The starting design is a helical minibinder of 94 residues that rests its sixth helix against a helical patch and neighbouring loops of the target, nematode Cysteine-rich protein 1.

Target sequence: MPNCPKCNKPVYFAERKVSMGKDWHASCLRCFNEPCGKVLTPGGHSEHNGLPYCNLCYRALFGPKGYGHGGTESHTFHGGKTG

Starting binder: SMTLEELVDRLMEKFPKLLGKRFNKEELVAFFKRVGDRQPDELKEALAEKLGISAEELKSLLKEAAEENKEEGDVANKEKARAIIAAIVAAVQS

Computed backbone of the complex, before any changes:
Amino acid sequence: MPNCPKCNKPVYFAERKVSMGKDWHASCLRCFNEPCGKVLTPGGHSEHNGLPYCNLCYRALFGPKGYGHGGTESHTFHGGKTG
Amino acid sequence: SMTLEELVDRLMEKFPKLLGKRFNKEELVAFFKRVGDRQPDELKEALAEKLGISAEELKSLLKEAAEENKEEGDVANKEKARAIIAAIVAAVQS
């Protein structure tokens, strides 16, 4: 059973959300900007260094004009949308 | 016409938990002087809407502040700047 990257506990198939090639609890797939913390949908969010962010947080923190350019790549929305 | 100090006062009052109790006024003013103009238009528009002011006015205010503050001043504290950005985005989406 794969563990949720957020809480490191098993994700059972009935509650599984698939995003970024990982399995998440629905309540754990959230914007990793802590003050934001909004629940995300697979394929409806951004990614920075393997962590999910809502699109606005991503652009503000890591976008072309953003301040924190720690990672430069991945803007992939593959989870949940494979069907 | 609004000043950056008035903008920050309104923000701190409207969002005490996210902003007013976490950051002092001087830190927030310095942030807007250095980083505010570089933020995405979507964030500026949402911020203006939350404050009940014109998005055009807010964008002009931030652009003028950036021109006055071309030096690297407070930007050296990248962790603080990111924390402020994070809180502002959370505030406009609350």
């Amino acid at each position: 059973m794969p563990n949720c990257p957020k809480c490191n506990k098993p994700v059972y198939f009935a509650e599984r959300k698939v995003s970024m090639g990982k399995d998440w609890h629905a309540s754990c797939l959230r914007c990793f900007n802590e003050p934001c913390g909004k629940v995300l949908t697979p394929g409806g969010h951004s990614e920075h260094n393997g962590l999910p962010y809502c699109n606005l947080c991503y652009r503000a923190l890591f976008g072309p004009k953003g301040y924190g350019h720690g990672g430069t790549e991945s803007h992939t929305f593959h989870g949940g949308k494979t069907g | 016409s609004m000043t950056l100090e008035e903008l920050v006062d309104r923000l701190m009052e409207k969002f005490p938990k996210l902003l007013g109790k976490r950051f002092n006024k001087e830190e927030l003013v310095a942030f807007f002087k250095r980083v505010g103009d570089r933020q995405p238009d979507e964030l500026k528009e949402a911020l203006a809407e939350k404050l009940g002011i014109s998005a055009e006015e807010l964008k002009s205010l931030l652009k003028e502040a950036a021109e006055e503050n071309k030096e690297e001043g407070d930007v050296a504290n990248k962790e603080k700047a990111r924390a402020i950005i994070a809180a502002i985005v959370a505030a406009v989406q609350s």

Along binder helix 6, I85 lies against target A60 and L61, V89 against target L56 and C57, and A90 against target P35 and C36. Binder E42 and L43, in helix 4, also meet target L56, while binder V35, V75, K78 and A81 gather around target Y67. Every structure here comes from a model, and every effect on binding is computed from those structures rather than measured.

## Step 1: Positions 39 and 89

With the starting design as the baseline, what do the loop mutation Q39L and V89T in helix 6 do?

Result: Predicted binding is improved, and both mutations enter the baseline. Threonine, similar to valine in size but carrying a hydroxyl, keeps target L56 and C57 and adds A60. Position 39 merely trades a faint contact with target A60 for one with K65, and binder V35 and V75 let go of target Y67. T89 seems the likelier contributor, though its effect is not isolated.

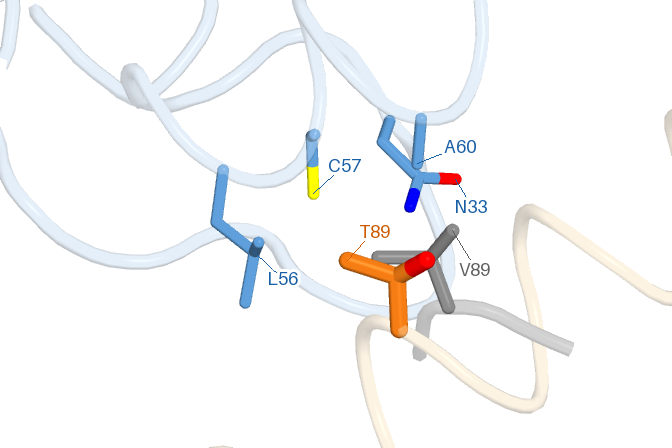
V89T is shown with the old side chain in gray, the new one in orange, and target N33, L56, C57 and A60 in blue. These views use one predicted model apiece and draw its polar contacts as dashes; the text counts only contacts that most of the models share.

## Step 2: Aromatics and an acid

How does the binder fare with R38Y in helix 3 and I85W, T89E and Q93Y in helix 6?

Result: It ranks far worse, with no reliable placement on the target. In the baseline, R38 leans on target K65, Q93 hydrogen-bonds to target K38, and I85 and T89 cover target L56, C57, A60 and L61. A bulky ring and a charge may fit that nonpolar patch poorly.

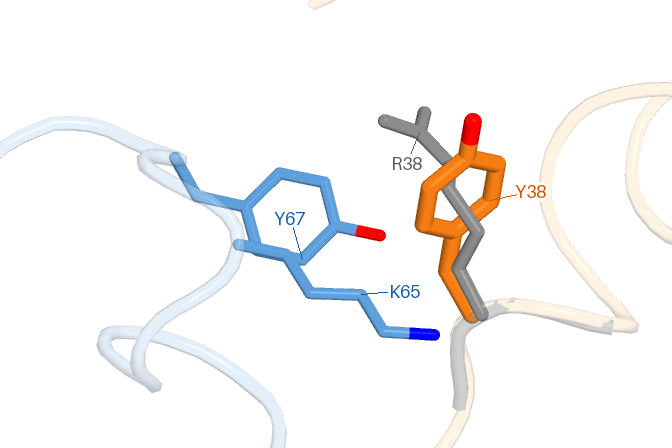
R38Y, overlaid on the baseline pose, appears with target K65 and Y67.

## Step 3: Across four helices

What follows from L18F, R38F, L43M and R82Y?

Result: Computed binding goes down sharply, and the pose becomes uncertain. The original L18 and L43 touch target P35 and L56 respectively, while R82 grazes target L61 and F62. Replacing two flexible, charged arginines with rigid rings could be the trouble, as could reshaping the leucine contacts.

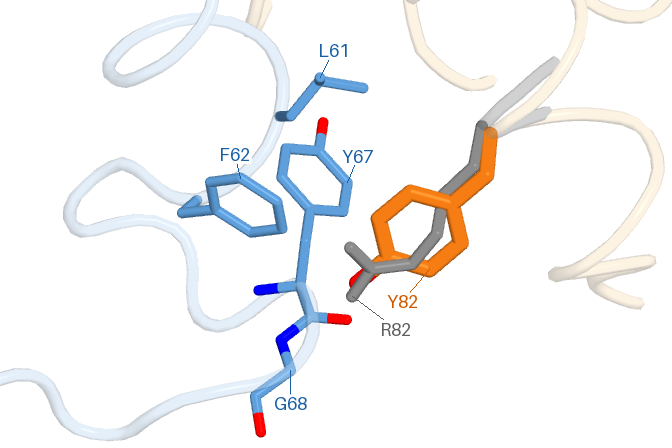
R82Y, placed on the baseline pose, is shown with target L61, F62, Y67 and G68.

## Step 4: Late in helix 6

Does pairing T89I with V92A help or hurt?

Result: The modelled interaction gets much weaker. I89 retains target L56 and C57 but loses A60, and A92 gives up a light touch on target L56. The binder shifts, breaking its hydrogen bonds to target N33 and K38. Since valine and threonine are both accommodated at 89, isoleucine may simply be too large.

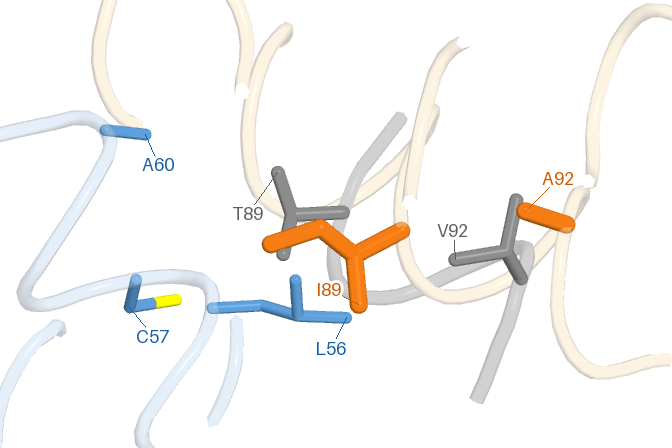
T89I and V92A are shown with target L56, C57 and A60.

## Step 5: Positions 22 and 85

What happens with R22Y in helix 2 and I85M in helix 6?

Result: The variant scores below the baseline. M85 still covers target A60 and L61, Y22 loses arginine's glancing contact with target P35, and binder A81 picks up target Y67. These small differences do not explain the drop.

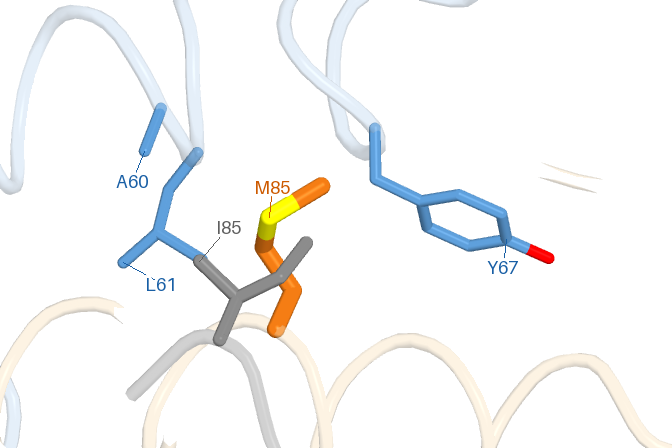
I85M is shown with target A60, L61 and Y67.

## Step 6: Three acidic side chains

How do R22E, R82D, I85E and V92I compare with the baseline?

Result: Predicted binding is greatly reduced, and no trustworthy pose emerges. R22, R82 and V92 only skim the target beforehand, whereas I85 sits on target A60 and L61. Burying a carboxylate there is probably costly, because it must shed water without gaining a polar partner.

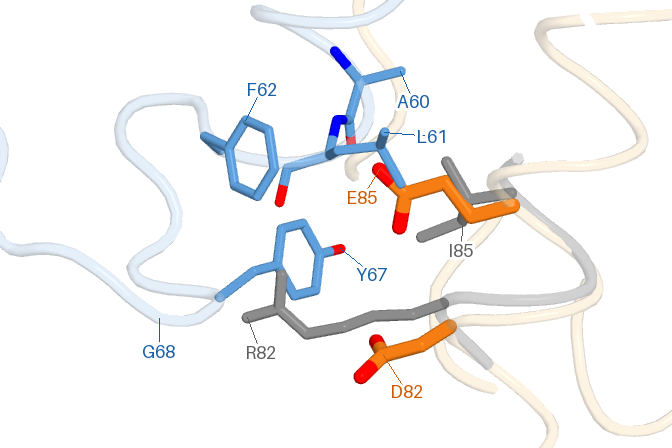
I85E and R82D, overlaid on the baseline pose, appear with target A60, L61, F62, Y67 and G68.

## Step 7: Positions 68 and 81

What is the effect of E68K in helix 5 together with A81Q in helix 6?

Result: Predicted binding is essentially unchanged, so the baseline stays. Neither position holds a steady contact before or after, although binder V35 regains target Y67. Even a charge reversal can apparently matter little outside the interface.

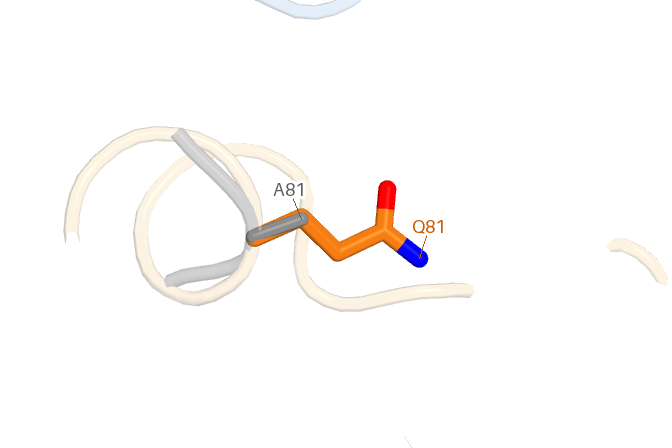
A81Q is shown with the old binder laid onto the new pose and no target residue near enough to draw.

## Step 8: Adjacent alanines

Where do A86K and A87Y, both in helix 6, leave the design?

Result: Computed binding goes up, and both mutations are carried forward. K86 preserves the backbone hydrogen bond to target N33 and now also presses against N33 and L61. Y87 settles on target P35, which alanine hardly reaches, and binder V35 meets target Y67. Lysine's long hydrocarbon stem and the pairing of an aromatic ring with proline plausibly bury more surface.

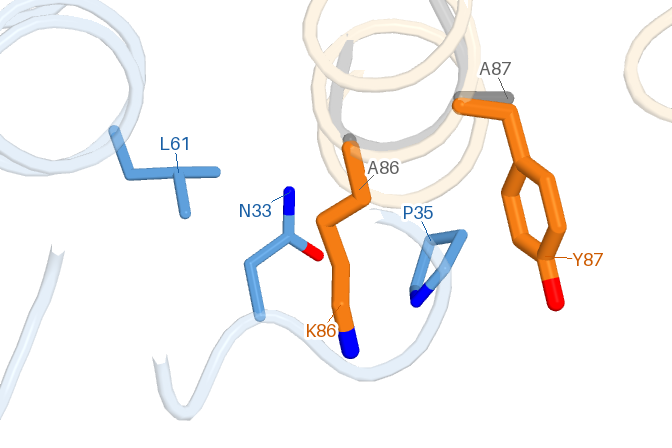
A86K and A87Y appear with target N33, P35 and L61, with the old binder laid onto the new pose.

## Step 9: Positions 87 and 92

What do Y87F and V92W do to helix 6 and its fit?

Result: The design ranks far worse and cannot be placed with confidence. Phenylalanine keeps the ring that Y87 lays on target P35, dropping only the hydroxyl. Tryptophan adds considerable bulk where V92 just brushes target L56, so crowding is a reasonable suspicion, though the hydroxyl may matter too.

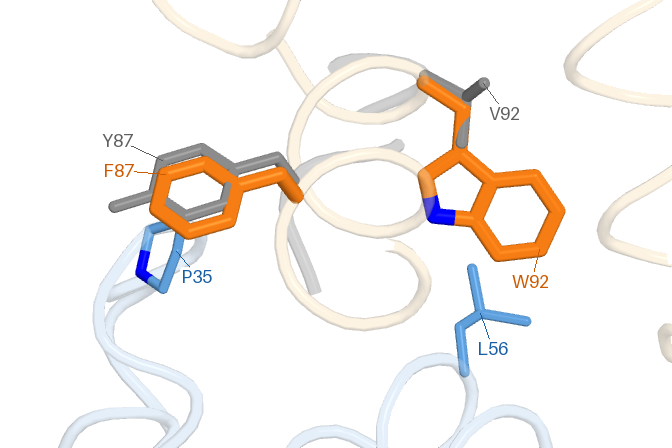
Y87F and V92W are shown with target P35 and L56.

## Step 10: Near the C-terminus

How does the design respond to A90Q and Q93M?

Result: The modelled interaction gets far weaker, leaving no dependable pose. In the baseline, A90 fits against target P35 and C36, and Q93 against target L56. The space that holds alanine's methyl group may be too tight for glutamine.

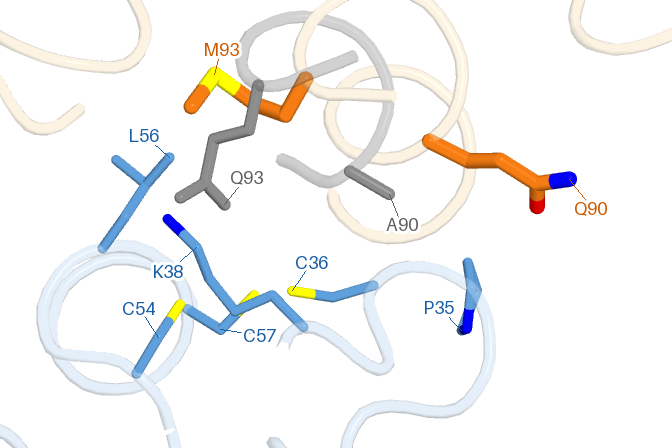
Q93M and A90Q appear with target P35, C36, K38, C54, L56 and C57.

## Step 11: Positions 85 and 93

Is the design better or worse with I85V and Q93H?

Result: It scores far below the baseline. The shorter V85 keeps target A60 and L61 but loses Y67, which I85 now reaches. H93 touches target C36, K38 and C54 as well as L56. A wider spread of contacts evidently need not mean a better fit, and the contacts leave the size of the loss unexplained.

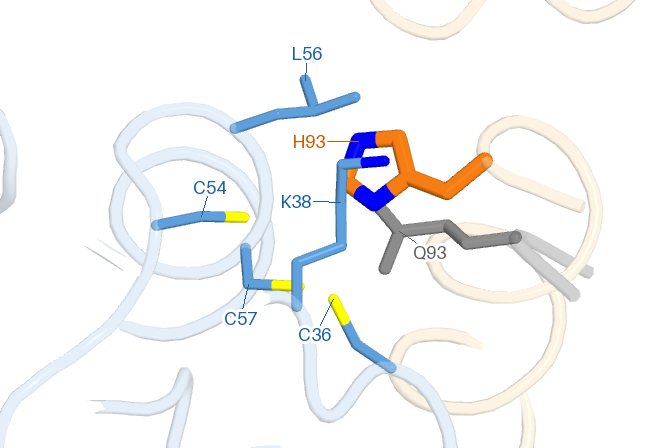
Q93H is shown with target C36, K38, C54, L56 and C57.

## Step 12: Scattered positions

What comes of V8A in helix 1, L18Y in helix 2, A76S in a loop and A81Q in helix 6?

Result: The modelled interaction gets stronger, and all four join the baseline. Y18 rests on target P35, which leucine only grazes, and binder R82 gains packing against target L61. Positions 8 and 76 make no steady contact, and 81 stays marginal at target Y67. Another ring on the proline is the most visible explanation, but the mutations are not tested separately.

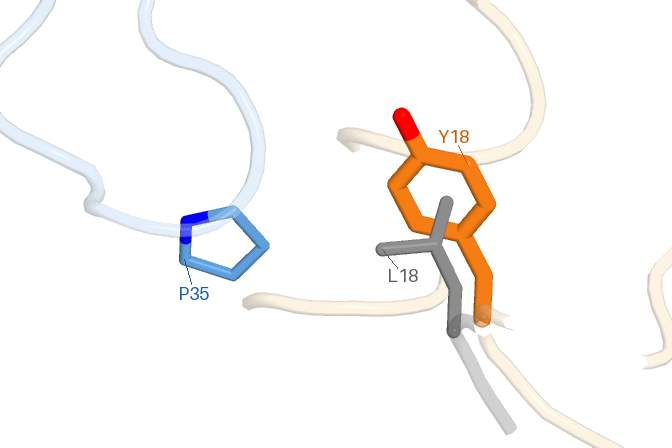
L18Y is shown with target P35.

## Step 13: Positions 38 and 93

Which way do the binder mutations R38K and Q93A move the prediction?

Result: Computed binding goes down. At binder position 38, lysine skims target K65 and G66 just as arginine does. A93, however, loses glutamine's hydrogen bond to target K38 and most of its contact with target L56, which probably contributes. Binder R82 and I85 also come off target L61.

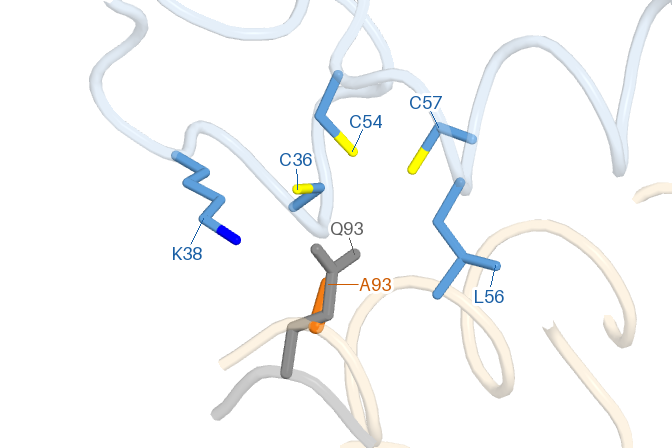
Q93A appears with target C36, K38, C54, L56 and C57.

## Step 14: Positions 43 and 85

What if helix 4 takes L43Y while helix 6 takes I85N?

Result: Predicted binding is strongly reduced, with no convincing pose. The baseline's L43 covers target L56, and its I85 spans target A60, L61 and Y67. Tyrosine may be too large for the first site, and asparagine too short and polar for the second.

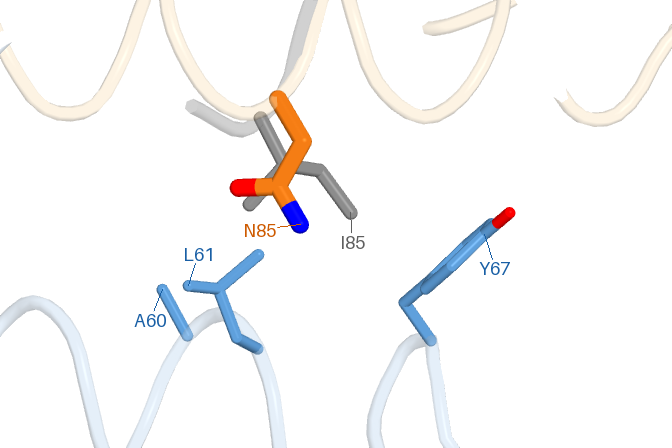
I85N, overlaid on the baseline pose, appears with target A60, L61 and Y67.

## Step 15: Two charged positions

How do E42N in helix 4 and R82D in helix 6 fare?

Result: The variant ranks much worse, and its placement is unresolved. Although charged, binder E42 and R82 lie against target leucines, L56 and L61 respectively. The shorter replacements offer less hydrocarbon for such packing, and the altered charges may also count.

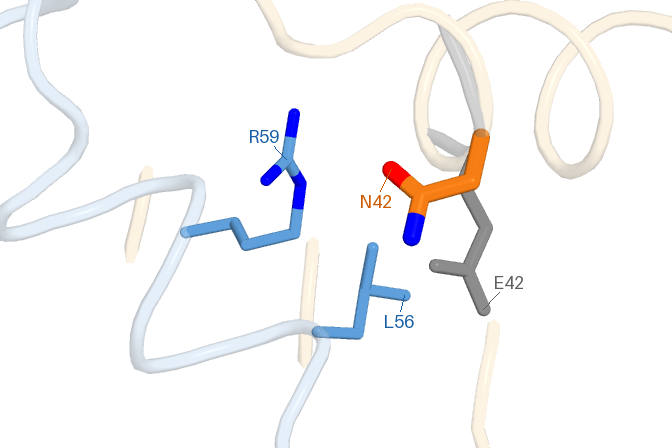
E42N, placed on the baseline pose, is shown with target L56 and R59.

## Step 16: Neighbours in helix 4

What does combining E42W with L43M produce?

Result: Computed binding drops steeply. W42 still meets target L56, but M43 leaves it and only brushes target A60. The binder moves, with P40 losing target R59 and A60, and R82 losing target L61. This suggests that side-chain shape matters more here than added hydrophobic surface.

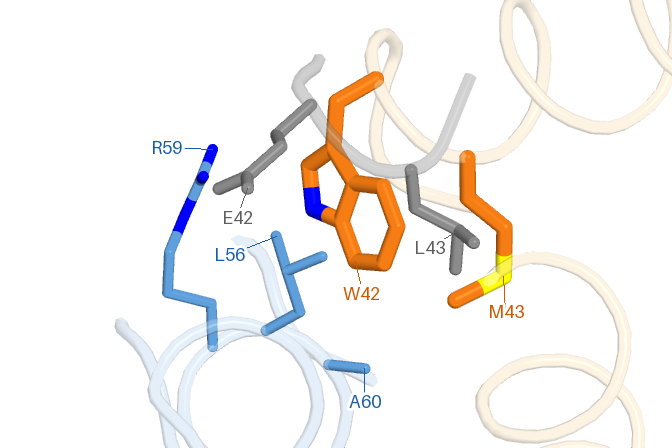
E42W and L43M appear with target L56, R59 and A60.

## Step 17: Along helix 6

How does the binder rank with R82E, I85F, K86A and Q93A?

Result: It falls far below the baseline and has no reliable pose. The original R82, I85 and K86 all touch target L61, while Q93 hydrogen-bonds to target K38. The mutations probably disturb the packing around that leucine, and alanine cannot supply glutamine's side-chain hydrogen bond.

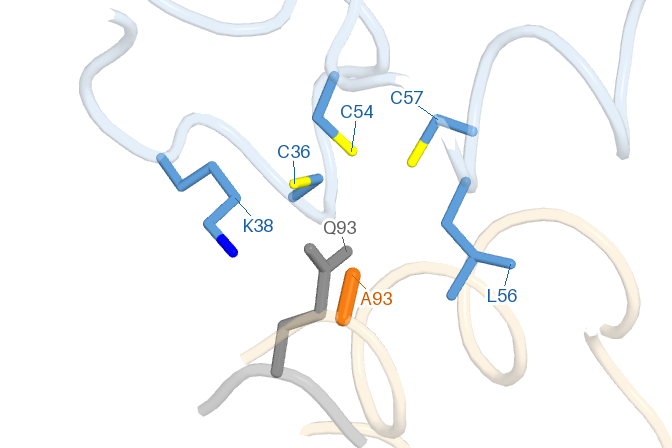
Q93A is shown with target C36, K38, C54, L56 and C57.

## Step 18: Positions 40 and 43

What happens when the loop mutation P40T accompanies L43F in helix 4?

Result: The modelled interaction is much weaker, and the binder's position is uncertain. In the baseline, P40 sits on target R59 and A60, and L43 on target L56. Removing proline may loosen the loop, while phenylalanine may fail to match leucine's shape.

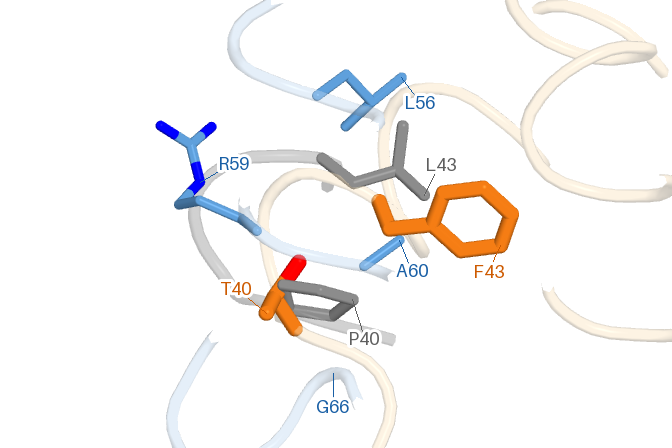
P40T and L43F appear with target L56, R59, A60 and G66.

## The final design

The best design comes from step 12 and ranks far better than the start. It carries V8A, L18Y, Q39L, A76S, A81Q, A86K, A87Y and V89T, and its interface is predicted with confidence.

Final binder: SMTLEELADRLMEKFPKYLGKRFNKEELVAFFKRVGDRLPDELKEALAEKLGISAEELKSLLKEAAEENKEEGDVSNKEKQRAIIKYITAAVQS

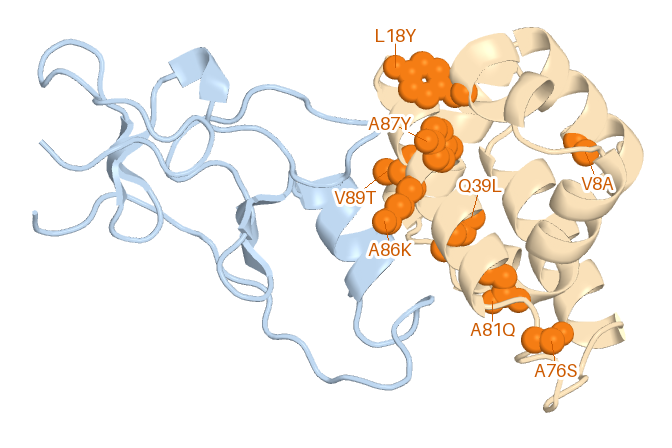
The whole final complex shows the target in pale blue and the binder in pale orange, with side chains that differ from the start as orange spheres.

## What this target wants

The predictions favor a close fit over target L56, C57, A60 and L61, supplied by branched, nonpolar L43 and I85 and a compact T89 on the binder. Around these, binder P40 meets target R59 and A60, and the long side chains of binder E42, R82 and K86 lie against the target's leucines. At target P35, they favor binder tyrosines at 18 and 87 beside a small A90. Binder K86 adds a backbone hydrogen bond to target N33, and binder Q93 a hydrogen bond to target K38.

Every variant that replaces binder L43, R82, I85 or Q93 ranks worse, although each carries several mutations and the blame cannot be assigned singly. The predictions argue against charge or altered shape at 85, extra bulk at 43, 89, 90 or 92, acidic residues at 82, and giving up the glutamine at 93.